# Mutating a nanobody against a pyridoxamine 5'-phosphate oxidase domain protein

The target is pyridoxamine 5'-phosphate oxidase N-terminal domain-containing protein.

Target sequence: MATLPEKVSSAWDNREAAIILTTVDAAGMPNSIYATCVSKYNEETLVVANNYFSKTLKNITAGSKGSILFITKEGKAYQVKGSIEYHTEGPIFTDMKSWNPVKHPGHAATALKIEEVYAGAEKLL

Starting nanobody, numbered sequentially along the chain: EVQLVESGGGLVQPGRSLTLSCAASGFTVSDFYMGWYRQAPGKQRELVAAILLDETSYADSVKGRFTISRDNAKNSIYLQMNSLRPEDTALYYCAAAEDDDLGPEYWGQGTQVTVSS

Predicted starting complex, target first:
């Protein structure tokens, strides 16, 4: 289990609103979605609220790892990869319900547990 | 073309039951988020119940009284509404969302439920 490098943690706070979450099915076919209902739970975990997942949820249920790609307001791109935990209760879920807009269902908190971090071609973690 | 067609609304007395139906065409209901929303006069539209794969969720105000279900063979979802109360009076909408967090993209025209003594 790894933590975000300090510069990537700062970059996260300066990101454009939409991130891209990518998952893969059992045959290796990727699915990517834009998400804005996202948060850094701590330096080991990024969370995407499951408001309207469909193929993404099928991939997660089948055991997919995940990738979050985000870009900063200055145009620098970062990619965070790791395993996915799917929470319908507990502290990560409760935290997600505190920031997810009330108008959205908030079915679950999709927690990316950080394993690898990239700035372009450079592997930082 | 994606279409959602609701039916089953009506006027009922408090304590009675209704079943709403939503027939979908242009996509497969089991592959997408599907939800029931309602809008009472002068209020904002609110989520009542949702189904995503095999997971369901409910607004607190309807838990234990309403049940959402899906029939894949009929490409339809349903809302079983038991123990109806006057505050359940609203226009009920069926909605579907693609895989994102922007909110439901597809909406039916709605079916009116009126609970009055």
């Amino acid at each position: 289990m790894a933590t975000l490098p300090e510069k990537v943690s700062s970059a996260w706070d300066n990101r454009e609103a939409a991130i891209i979450l990518t998952t893969v099915d059992a045959a290796g076919m990727p699915n990517s979605i834009y998400a804005t209902c996202v948060s850094k739970y701590n330096e080991e975990t990024l969370v995407v609220a499951n408001n309207y997942f469909s193929k993404t949820l099928k991939n997660i249920t089948a055991g997919s790892k995940g990738s979050i790609l985000f870009i900063t307001k200055e145009g620098k791109a970062y990619q965070v990869k790791g395993s996915i935990e799917y929470h319908t209760e507990g502290p990560i879920f409760t935290d997600m319900k505190s920031w997810n807009p009330v108008k959205h269902p908030g079915h679950a908190a999709t927690a990316l547990k950080i394993e690898e971090v990239y700035a372009g071609a450079e592997k930082l973690l | 073309e994606v279409q959602l067609v609701e039916s089953g609304g009506g006027l009922v007395q408090p304590g009675r039951s209704l079943t709403l139906s939503c027939a979908a065409s242009g996509f497969t209901v089991s592959d997408f988020y599907m939800g029931w929303y309602r809008q009472a006069p002068g209020k904002q539209r609110e989520l009542v119940a949702a189904i995503l794969l095999d997971e369901t969720s409910y607004a607190d105000s309807v838990k234990g009284r309403f049940t959402i279900s899906r029939d894949n063979a009929k490409n339809s979802i349903y809302l079983q509404m038991n123990s109806l109360r006057p505050e359940d009076t609203a226009l009920y909408y069926c909605a579907a969302a693609e895989d994102d967090d922007l909110g439901p993209e597809y909406w039916g025209q709605g079916t009116q439920v009126t609970v009055s003594s």

All structures and binding changes here are computed predictions, and none has been checked by experiment.

1. The starting design is the first reference. Is a gain, a loss or no change in binding predicted from D99G in CDR3? Result: A loss. Binder D99 hydrogen-bonds to target N31 and T56 and to the backbone of S54, K55 and T56, while resting against I33, F53, S54 and T56. Glycine has no side chain to do this work, which probably explains the loss, although the variant cannot be placed reliably on the target.

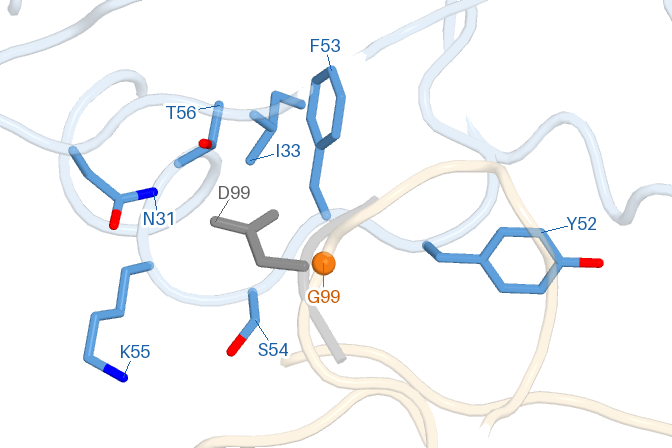
D99G is shown with target N31, I33 and Y52 through T56, with the old side chain gray, the new residue orange and the target blue. Only one of the repeated predictions is pictured each time, with dashes for its possible hydrogen bonds; some don't hold up in repeat predictions, and the text doesn't count them.

2. What is the expected affinity change for D99S, at the same position? Result: A decrease. Again no dependable bound structure emerges. Serine can form hydrogen bonds, but it is shorter than aspartate and uncharged. Target K55 and T56 begin a helix, where exposed backbone NH groups typically welcome a carboxylate, so a hydroxyl is likely a poor substitute.

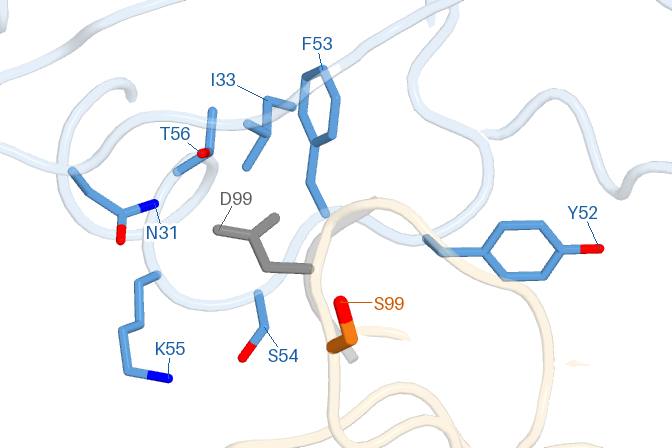
D99S is shown with target N31, I33 and Y52 through T56.

3. Does E55M in CDR2 help or hurt predicted binding? Result: Neither. Binder E55 lies against target Y86 and hydrogen-bonds to it. Methionine gives up the bond but touches both Y86 and target H107, so the added packing may offset the loss. The reference keeps E55.

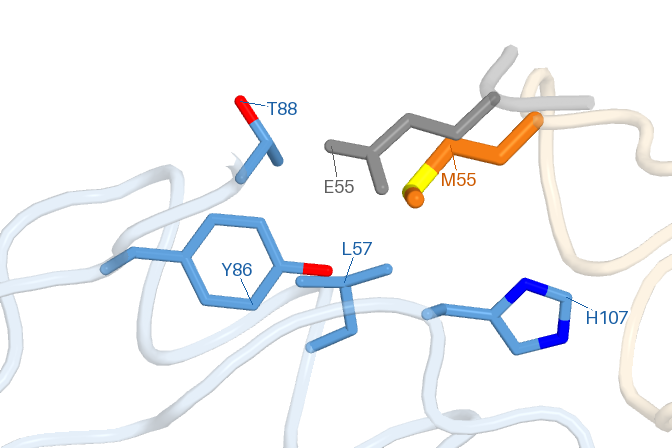
E55M is shown with target L57, Y86, T88 and H107.

4. Is Y33L in CDR1 tolerated without loss of predicted affinity? Result: No, modelled affinity falls. Binder Y33 packs against target Y52, P105 and H107, whereas the leucine variant has no trustworthy placement. These target side chains are all rings, and a broad aromatic face plausibly fits among them better than a smaller, branched group.

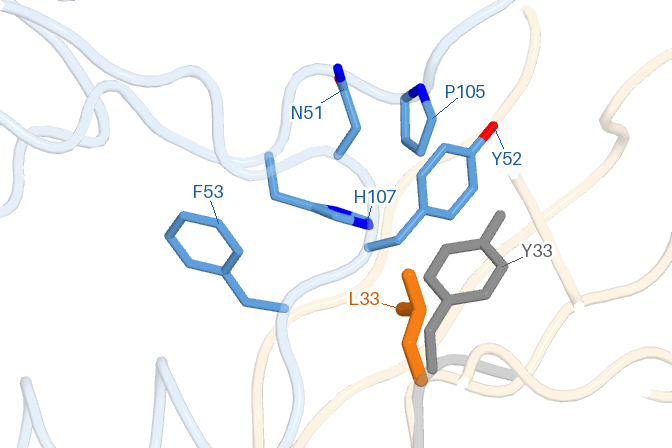
Y33L is shown with target N51, Y52, F53, P105 and H107.

5. Is binding predicted to be tighter or looser after D101L in CDR3? Result: Looser. Binder D101 sits against target A35 and T36, hydrogen-bonding to T36 and to the backbone of T36 and C37. A leucine side chain cannot make these bonds, but the variant's position on the target is too uncertain to show whether that is the cause.

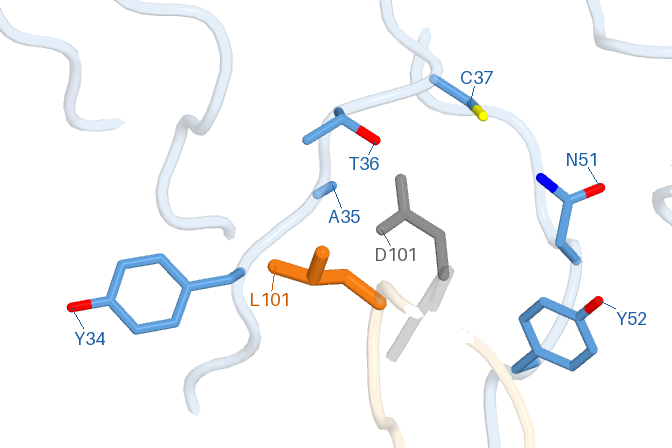
D101L is shown with target Y34 through C37, N51 and Y52.

6. How does E55D in CDR2 stack up against the reference on computed binding? Result: Roughly level. The shorter aspartate keeps the charge but loses the hydrogen bond and packing with target Y86, and only grazes target H107. The Y86 contact therefore seems dispensable in this design. E55 stays.

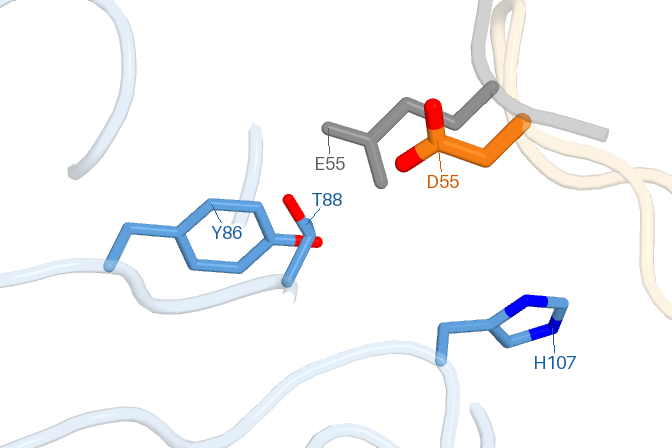
E55D is shown with target Y86, T88 and H107.

7. Gain, loss or no change in predicted binding from E98D in CDR3? Result: A gain. Binder E98 only brushes target Y52, whereas D98 hydrogen-bonds to target S54 and forms a salt bridge with target K55. Next door, binder D99 gains a backbone-to-backbone hydrogen bond with target Y52. The shorter side chain appears to hold the same charge where it can find partners. D98 joins the reference.

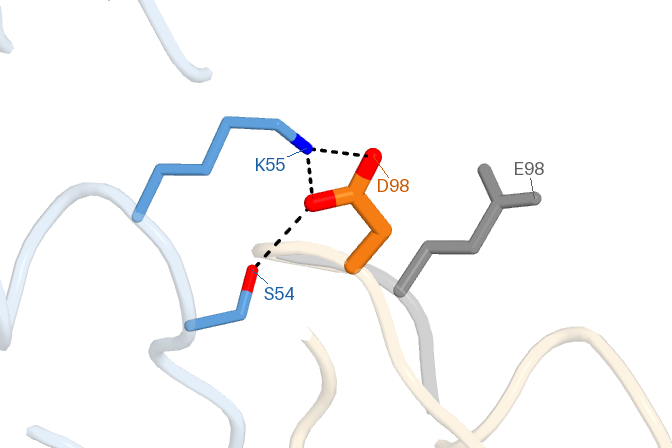
E98D is shown with target S54 and K55.

8. What affinity change is expected for D101P in CDR3? Result: None to speak of. Proline trades the aspartate's contacts with target A35 and T36 for packing against target Y34, and binder D99 stops packing against target T56. The new ring contact, or a stiffer loop, may make up for the missing hydrogen bonds. The reference keeps D101.

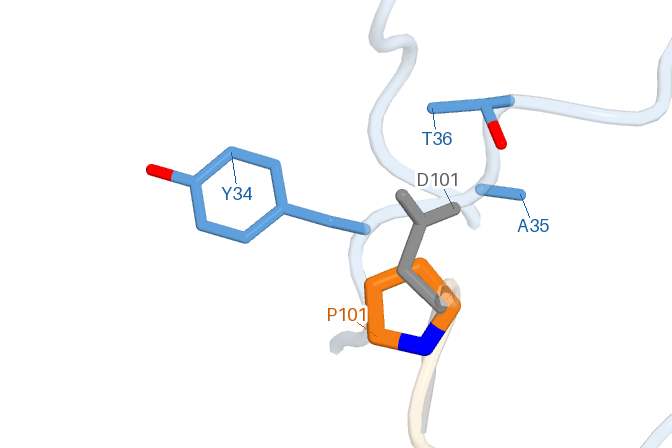
D101P is shown with target Y34, A35 and T36.

9. Does D100S in CDR3 help or hurt modelled binding? Result: It helps. Both residues make only glancing contact with target Y52, so the contacts do not explain the gain. One possibility is that removing a charge from a run of aspartates eases repulsion within the binder's loop. S100 is carried forward with D98.

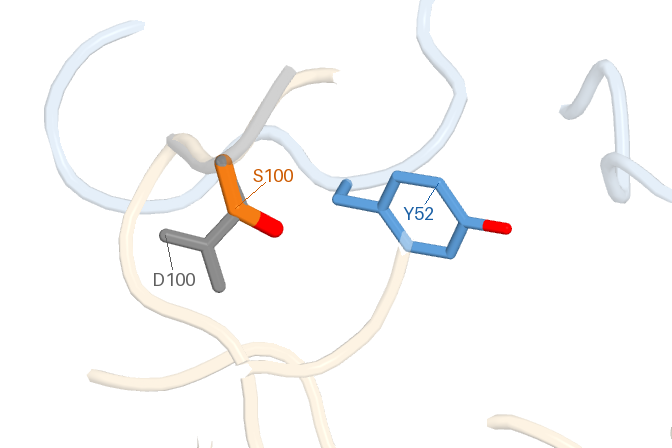
D100S is shown with target Y52.

10. Is D101I in CDR3 tolerated without loss of expected affinity? Result: No, predicted affinity drops sharply. Isoleucine lies against target Y34 and T36 but loses the hydrogen bonds to T36 and the contact with A35. Binder L52 also loses its packing against target S54. Since proline sheds the same hydrogen bonds without penalty, the bulky, branched shape may be part of the problem.

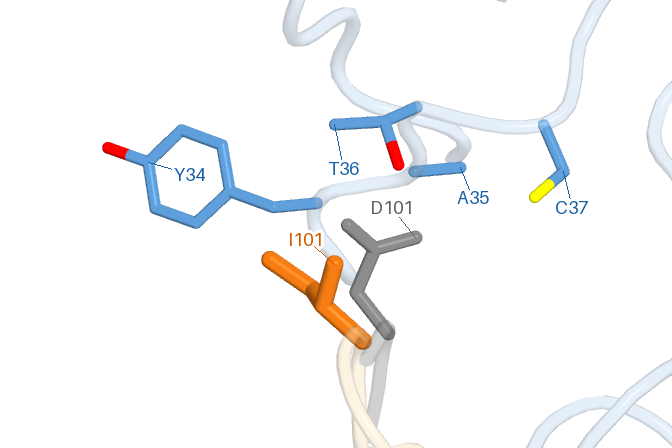
D101I is shown with target Y34, A35, T36 and C37.

11. Tighter or looser computed binding after E55T in CDR2? Result: Looser. Threonine loses the contacts with target Y86 and finds no lasting replacement. Binder L52 also slips off target S54, and binder S57 loses its hydrogen bond to target H107. Because aspartate does without Y86 in round 6, these neighboring losses may matter more than the direct one.

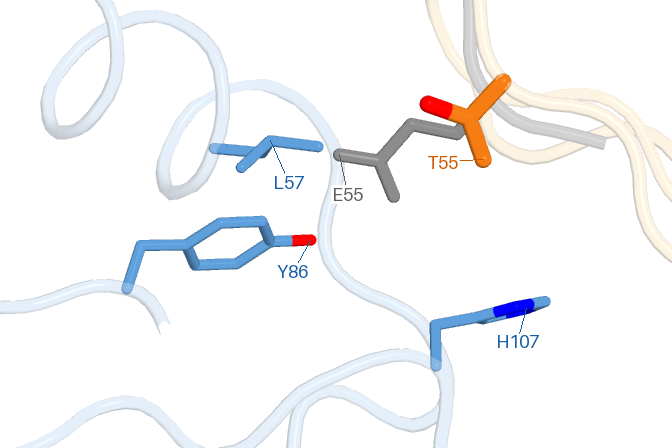
E55T is shown with target L57, Y86 and H107.

12. How does E55L compare with the reference on predicted binding? Result: Behind it. Leucine still rests against target Y86 but cannot hydrogen-bond to it. Methionine also lacks that bond and holds level, so its absence is not a full explanation. Branching may fit poorly here, though the two mutations are judged against different references.

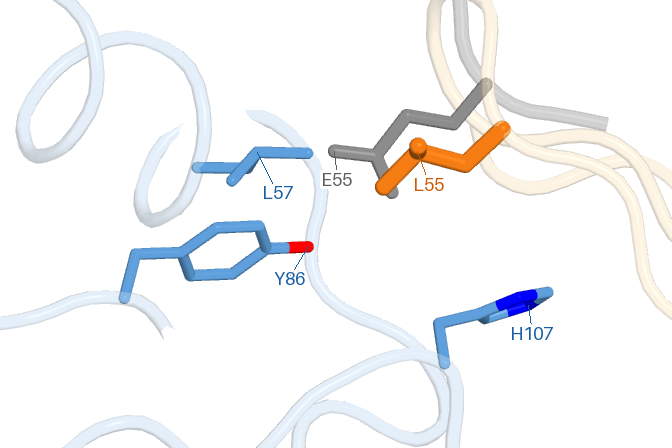
E55L is shown with target L57, Y86 and H107.

13. Is a gain, a loss or no change in binding expected from S57D in CDR2? Result: A gain. Binder S57 hydrogen-bonds to target H107, and aspartate keeps a hydrogen bond while also packing against that histidine. A carboxylate is a good acceptor for an imidazole NH, and with the fuller contact this probably accounts for the improvement. D57 enters the reference alongside D98 and S100.

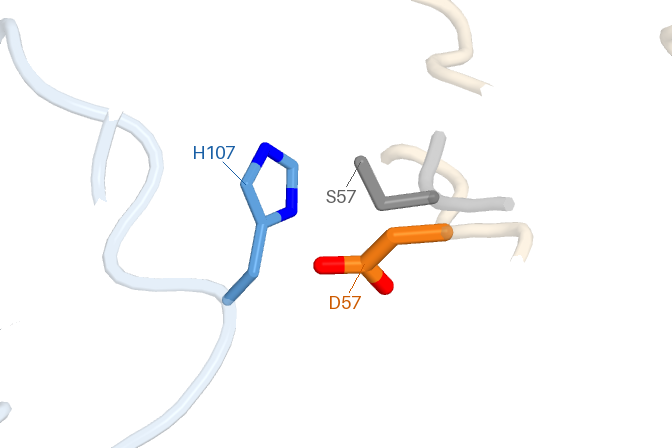
S57D is shown with target H107.

14. What is the expected affinity change for E105L in CDR3? Result: A large decrease. Neither residue holds a stable contact with the target, and the only contact change is new packing of binder L52 against target F53, which does not explain the drop. The glutamate might support the loop's shape or contribute through longer-range electrostatics.

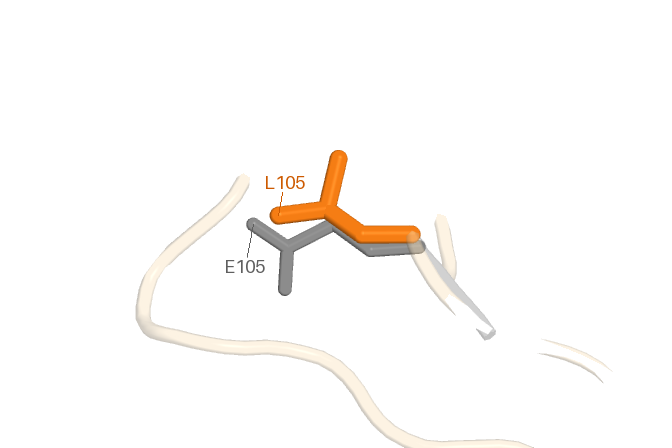
E105L is shown with no target residue near enough to draw.

15. Does L102G in CDR3 help or hurt computed binding? Result: Neither. Leucine and glycine both merely skim target Y52 and H104, which suggests that this side chain adds little to the interface. The reference keeps L102.

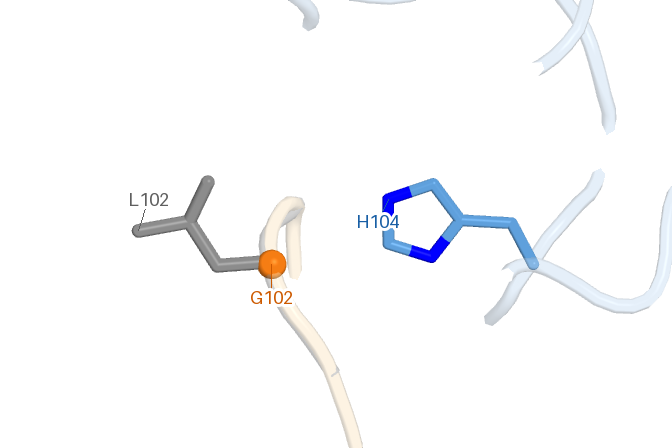
L102G is shown with target H104.

16. Is D101N in CDR3 tolerated without loss of modelled affinity? Result: No, the predicted loss is large. Asparagine packs against target A35 and C37, hydrogen-bonds to the backbone of target T36, C37 and A49, and reaches target N51 through its own backbone. Binder S100 gains packing and a backbone bond with target Y52. However, binder D99, while newly touching target K55, loses hydrogen bonds to target S54 and to the backbones of Y52 and K55. The loop seems to rearrange at the expense of D99, a cost the new contacts apparently cannot repay.

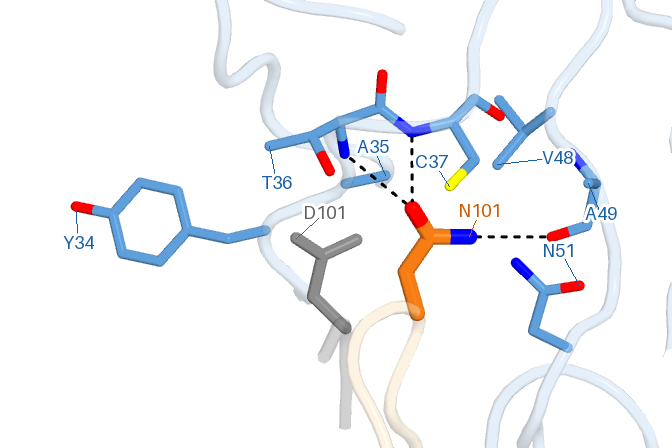
D101N is shown with target Y34 through C37, V48, A49 and N51.

The best design combines S57D, E98D and D100S. It is predicted to bind far better than the starting nanobody, with moderate confidence in its modelled interface.

Final sequence: EVQLVESGGGLVQPGRSLTLSCAASGFTVSDFYMGWYRQAPGKQRELVAAILLDETDYADSVKGRFTISRDNAKNSIYLQMNSLRPEDTALYYCAAADDSDLGPEYWGQGTQVTVSS

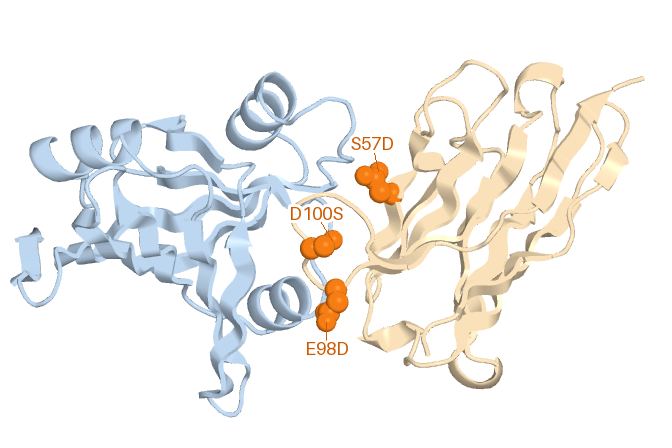
The final complex is shown with the target pale blue, the binder pale orange and the side chains changed by S57D, E98D and D100S as orange spheres.

The predictions favor a binder that brings short acidic side chains to target S54, K55 and T56, where a loop runs into a helix. Binder D99 bonds to the backbone there, and neither glycine nor serine replaces it, while D98 engages S54 and K55. Around target Y52 and H107, they favor the aromatic binder Y33 over leucine, with an aspartate at binder position 57 to partner the histidine. Serine is preferred to aspartate at binder position 100, despite having little contact.

Other contacts in the final model are untested by mutation. Binder D31 forms a salt bridge with target K58, binder L52 and L53 cover target L57, binder L47 meets target P105, and binder A97 and P104 lie against target Y52.

Elsewhere on the binder, the predictions favor keeping aspartate at 101, where proline is tolerated but leucine, and especially isoleucine and asparagine, are best avoided. Position 55 accepts glutamate, aspartate or methionine, while threonine and leucine fare worse in a later reference. L102 can lose its side chain, but E105 should not become leucine, even though it has no stable partner on the target. Extra contacts are not expected to help if they come at the cost of the hydrogen bonds around D99.